Client: My target is a RidA family protein from Bacteroidota: MSDQINYINPEGLFKSPAFSQAVTVQGKGKTIYIGGQNAADAEAKLVGCDDIGKQTEQAMKNIQLILEACGAGFQHLVKMTIFMVDGQDVMKGFEASQKFLGQSKNPPAVSVVKVAALGRPEYLVEIEGIAFLPE

My starting nanobody, numbered sequentially along the chain, is: QVQLVESGGGLVQAEGSLRLSCLVSGDLSVNYYLGWYRQAPGKQREFVARIDGGRSPKYADSVRGRFTISKDNSKKTLYLQMGSLQPEDTAVYYCRLELLFAYWGQGTQVTVSS

The two are predicted to dock like this:
Amino acid sequence: MSDQINYINPEGLFKSPAFSQAVTVQGKGKTIYIGGQNAADAEAKLVGCDDIGKQTEQAMKNIQLILEACGAGFQHLVKMTIFMVDGQDVMKGFEASQKFLGQSKNPPAVSVVKVAALGRPEYLVEIEGIAFLPE
Amino acid sequence: QVQLVESGGGLVQAEGSLRLSCLVSGDLSVNYYLGWYRQAPGKQREFVARIDGGRSPKYADSVRGRFTISKDNSKKTLYLQMGSLQPEDTAVYYCRLELLFAYWGQGTQVTVSS
């Protein structure tokens, strides 16, 4: 792992395999800002109607494609923000995302936010992120 | 839904031993951290021991060498083997699962008489 990326989990804060409390990035590299991804496939069709798990899976597939286009992978994620429609089971969404993120000992910083609605009424989840690809 | 059920508490004399169990129920397909916390009357809840995903267990200084944390993945059960118990170990002991949130059991009472 590059010395340019450090995962910060202070002793006095909650510890979890699902997120780091902070991630620091310094030095030369490419910072990748990943726009919000919903459960729309390449043809803009919804994948996983009424299914937070399937929608999360599709949103993560979209992020994977974006990372690959930038020459990066999920190990380069330093921040994720997940917007989820209120009433949805956060754990089911989380479990679906772990198929992509794996059980890394160095997870990104993560925010999960409940919202009333997303850009289309059938969207249950939106995921955005920041990645860093060291030189 | 994830639920945690502690058992094994009770009354024991000083220098005695107890083994606490925590059954993790629910359908989780991902790894999580498990630990024990305790709360004595009138005190804040405090850390006792934790298993951090394949790393060596961690212990509060006050219990190091006397308590042993372990888990049986096939039974989805976390254990706390408590030895050389002292009256200061009297508390409600809580199992904690750490993932997106902290999930707590209802606790099991341990009372150590002198």

Consultant: The structures and outcomes here are all computed from models of the interface, not measured.

Client: The first round is Y103S, in CDR3, where the tyrosine rests against target M91. Is it worth synthesizing for tighter predicted binding?

Consultant: No, it is predicted to bind worse, and the model cannot place the variant with confidence. Serine is probably too small and polar to cover the methionine. The starting design remains the current lead.

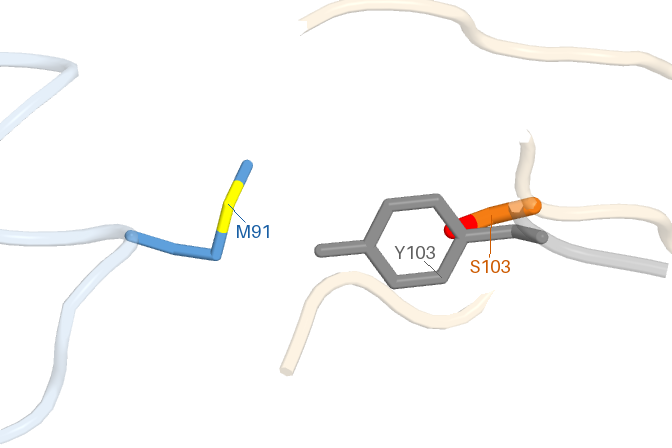
Y103S beside target M91, with the old side chain gray, the new one orange and target residues blue. The close-ups each come from a single predicted structure, whose polar contacts are dashed; the text follows the consensus of the predictions, so the two can differ.

Client: In CDR2, R50 sits near target K15, another positive charge, and D52 grazes that lysine. After R50G+D52F, does the modelled binder attach better?

Consultant: No, it is expected to attach less well, with no reliable pose. Any relief from repulsion may be outweighed by losing the aspartate or loosening the strand, but the two mutations cannot be separated.

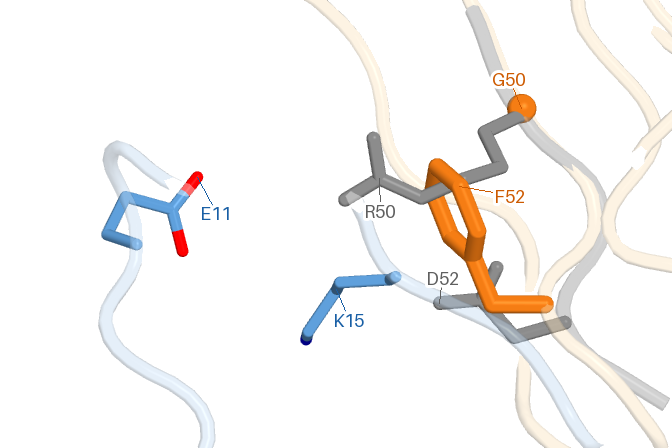
R50G+D52F laid onto the earlier design's pose, with target E11 and K15.

Client: E98 in CDR3 lies against target F14. Tell me if E98D compromises predicted binding.

Consultant: It doesn't; it strengthens it greatly, and this becomes the current lead. D98 still lies against target F14, so that contact alone doesn't explain the gain. Perhaps the shorter side chain seats the loop better.

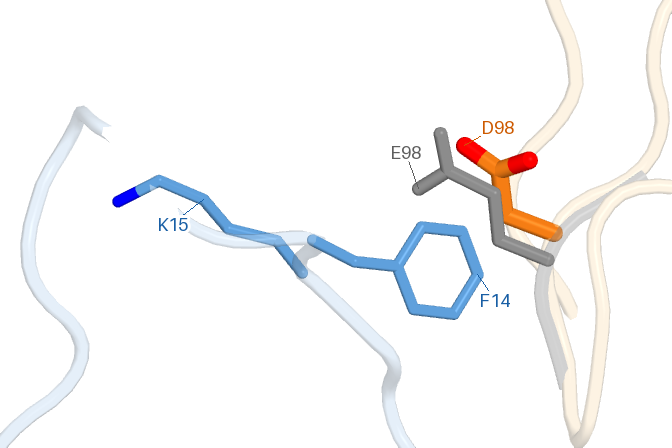
E98D with target F14 and K15.

Client: In CDR1, L28 contacts target M91, and V30 meets target F94 and Q98. In CDR3, F101 now only brushes target F14. What verdict would you give L28I+V30M+F101K?

Consultant: Unfavourable; predicted binding goes down. I28 has no stable contact, M30 trades target F94 for E95, and K101 stays marginal. Binder V2 and Y32 pick up target M91 and F94 respectively, apparently without making up for the lost hydrophobic packing. No single mutation can be blamed.

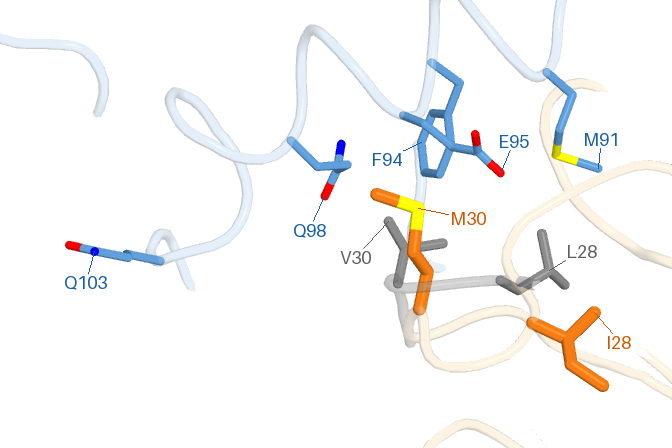
V30M and L28I with target M91, F94, E95, Q98 and Q103.

Client: Is V30S worth making, given that the valine leans on target F94 and Q98?

Consultant: Probably not; computed binding looks unchanged, so the current lead stays. Serine reaches the same two residues, which suggests that a small polar side chain serves as well here.

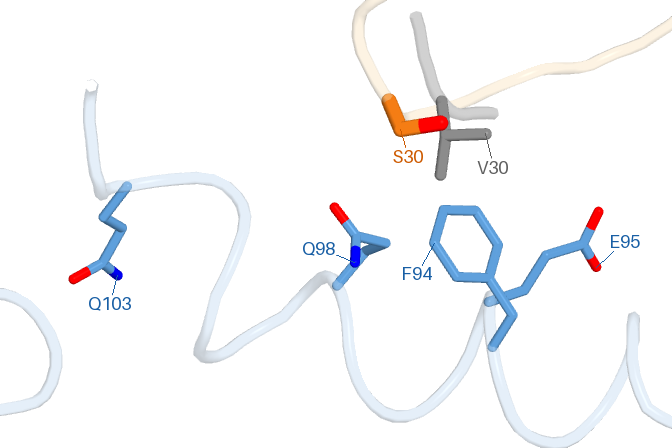
V30S with target F94, E95, Q98 and Q103.

Client: L99 in CDR3 nestles against target M91 and F94, and its backbone hydrogen-bonds to target S16. F101 skims target F14. Does L99F+F101G attach better in the model?

Consultant: Yes, it is predicted to attach better, and both mutations carry forward. F99 keeps the leucine's contacts and adds target A18 and V90, while G101 stays peripheral. Binder V2 gains target M91 and binder D27 forms a backbone hydrogen bond to target E95, though binder L100 leaves target F94. The ring plausibly fills this hydrophobic patch more fully, but this round alone cannot divide the credit.

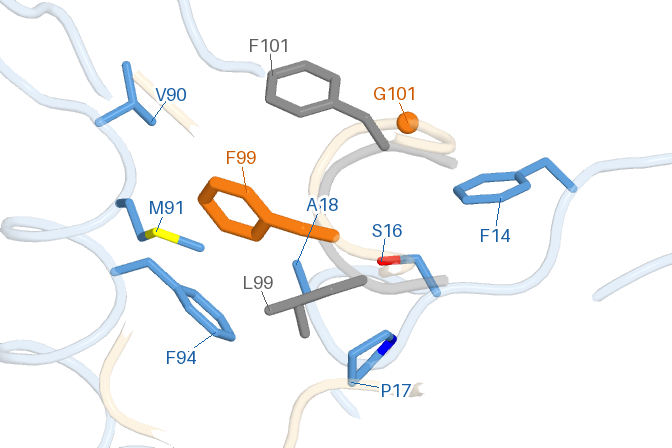
L99F+F101G with target F14, S16, P17, A18, V90, M91 and F94.

Client: N31 in CDR1 hardly reaches target P17, and G101 hardly reaches target F14. Does N31P+G101F compromise binding?

Consultant: No, predicted binding is intact but no better, so neither is kept. P31 grazes target P17 and Q98, and the restored F101 only brushes target F14. Both positions seem tolerant in this design, hinting that F99 drove the previous gain.

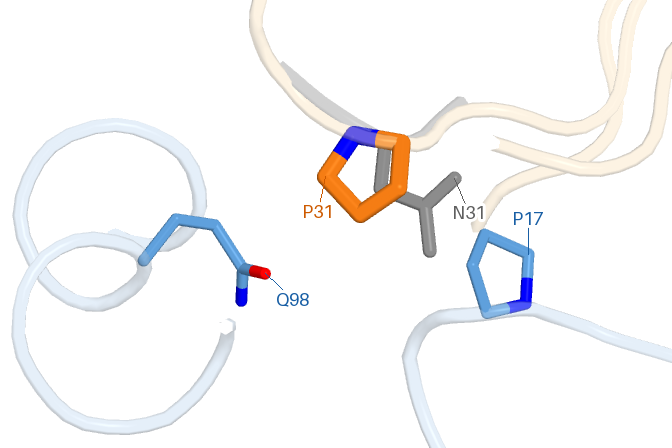
N31P with target P17 and Q98.

Client: What is your verdict on N31M+F99V? N31 is at the edge of target P17, while F99 covers target A18, V90, M91 and F94.

Consultant: Very unfavourable; modelled binding drops sharply. V99 keeps the backbone bond to target S16 but loses target A18 and V90. M31 settles on target P17 and binder L100 regains target F94, while binder Y32 slips off target E95. Valine probably underfills the patch, though N31M may contribute.

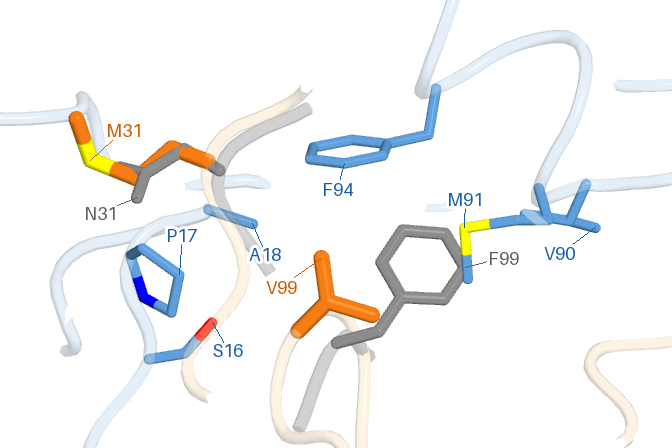
F99V+N31M with target S16, P17, A18, V90, M91 and F94.

Client: G26 in CDR1 makes only glancing contact with target M91 and E95. Is G26F worth synthesizing?

Consultant: Probably not; predicted binding is about the same, and the current lead stands. The ring lands on target M91, but binder V30 loses target Q98 and binder Y32 loses target E95. The gain and losses may cancel.

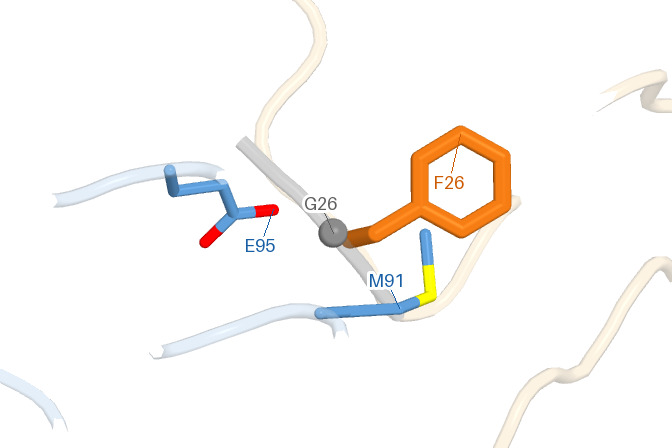
G26F with target M91 and E95.

Client: Next is G26F+V30S+Y33G, all in CDR1. G26 skims target M91 and E95, V30 contacts target F94, E95 and Q98, and Y33 lies along target K15, S16 and P17. Does the binder attach better?

Consultant: Yes, the prediction is that it does, and all three enter the current lead. F26 rests on target M91, S30 keeps only target F94, and G33 just brushes target P17. Binder N31 gains a backbone hydrogen bond to target Q98, binder R55 bonds to the backbone of target K105, and binder L100 moves from target V90 to F19.

G26F and V30S each looked neutral alone, so removing the bulky tyrosine may let the binder settle differently. Without a Y33G-only variant, a joint effect is just as possible.

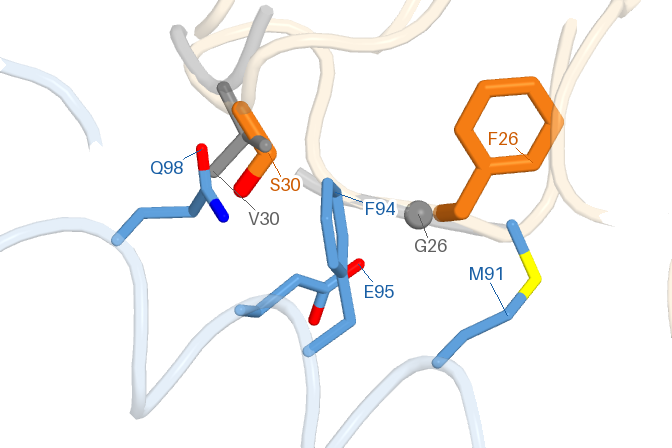
V30S and G26F with target M91, F94, E95 and Q98.

Client: S30 touches target F94. Y32 presses on target M91, F94 and E95, hydrogen-bonding to the last, and D52 grazes target P17. Tell me if S30I+Y32N+D52S compromises binding.

Consultant: Yes, predicted binding is badly compromised. I30 adds target E95, but N32 only skims target P17, and S52 has no lasting contact. Binder R55 and L100 also lose target K105 and F19 respectively. Losing the tyrosine's ring and hydroxyl is the likeliest cause, although it is not isolated here.

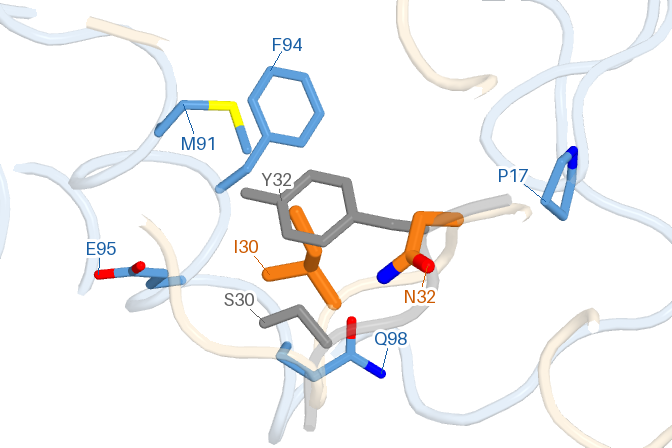
S30I and Y32N with target P17, M91, F94, E95 and Q98.

Client: L97 in CDR3 has only faint contact with target M91. What verdict would you give L97K?

Consultant: Strongly unfavourable; computed binding falls a long way. Lysine makes the same faint contact, yet binder S30 loses target F94, and the hydrogen bonds from binder N31 to target Q98 and binder Y32 to target E95 disappear. The leucine may support CDR1 from behind, a role that suits a charged side chain poorly.

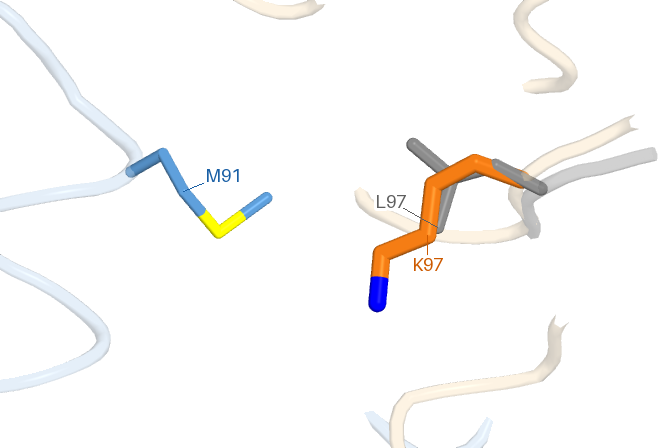
L97K beside target M91.

Client: Binder D98 sits against target F14. Is D98G worth making?

Consultant: No, it is expected to bind far worse. Glycine merely brushes target F14, S16 and P17, although binder N31 gains target P17. With glutamate also poorer, this spot seems to need a compact side chain that meets target F14 and steadies the loop.

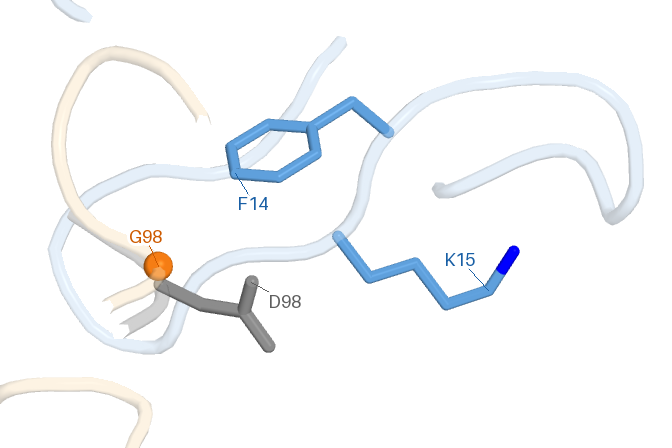
D98G with target F14 and K15.

Client: F99 spans target A18, V90, M91 and F94, with its backbone bonded to target S16. After F99M, does the binder attach better?

Consultant: No, it attaches much less well in the prediction. M99 keeps the backbone bond but, like leucine and valine, misses target A18 and V90. Binder S30, N31 and Y32 also lose contacts along the target helix. Being hydrophobic is apparently not enough; the patch seems to favor a broad, rigid ring.

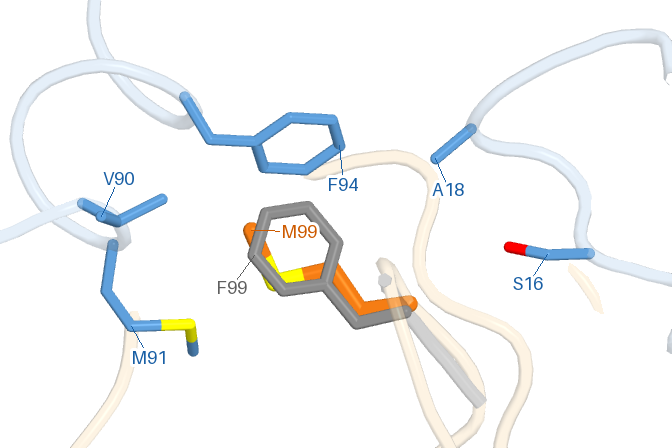
F99M with target S16, A18, V90, M91 and F94.

Client: D27 in CDR1 lies against target E95 and hydrogen-bonds to it through the backbone, though both are negatively charged. Does D27Y compromise binding?

Consultant: Yes, modelled binding suffers severely. Y27 keeps both contacts without the repulsion, binder F26 gains target E95, and binder S29 bonds to target Q98. However, binder S30 leaves target F94, and the hydrogen bonds of binder N31 and Y32 vanish. The large ring probably shifts CDR1 into a poorer arrangement.

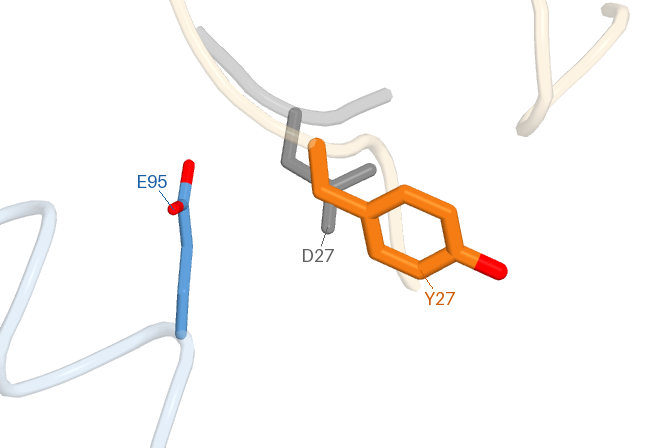
D27Y beside target E95.

Client: Which design comes out best?

Consultant: The one carrying G26F+V30S+Y33G+E98D+L99F+F101G, which has a confidently modelled interface and is predicted to bind far better than the start: QVQLVESGGGLVQAEGSLRLSCLVSFDLSSNYGLGWYRQAPGKQREFVARIDGGRSPKYADSVRGRFTISKDNSKKTLYLQMGSLQPEDTAVYYCRLDFLGAYWGQGTQVTVSS

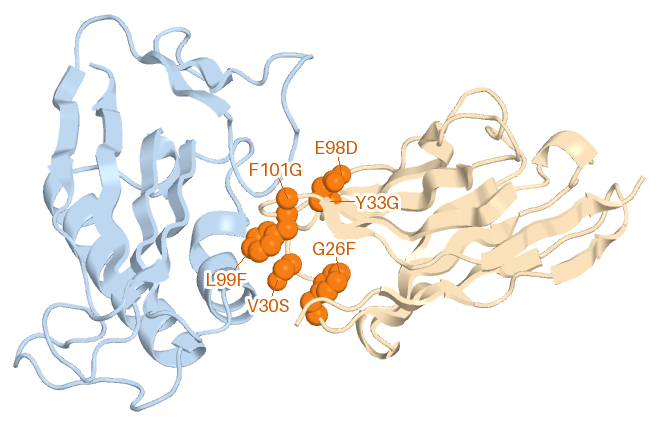
The final complex, with the target pale blue, the binder pale orange and side chains that differ from the start as orange spheres.

Client: What does this target want from a binder?

Consultant: The predictions favor aromatic cover for the target helix bearing V90, M91 and F94. Binder F99 is central, reaching those and target A18 while its backbone bonds to target S16. Binder Y32 adds a second ring and a hydrogen bond to target E95, and binder F26 meets target M91. On the neighbouring target loop, they favor a short aspartate at binder 98 against target F14, with binder L100 on target F19 and V112.

Binder D27, N31 and R55 supply hydrogen bonds to target E95, Q98 and K105 respectively. Small residues at binder 30, 33 and 101 fit the best design, though their individual benefit is unproven.

The predictions argue against non-aromatic residues at binder 99, glycine at 98, lysine at 97, tyrosine at 27, serine at 103 and, less certainly, shrinking Y32. Be wary of removing a like-charge pair on sight, or of assuming that a residue with little target contact is free to change.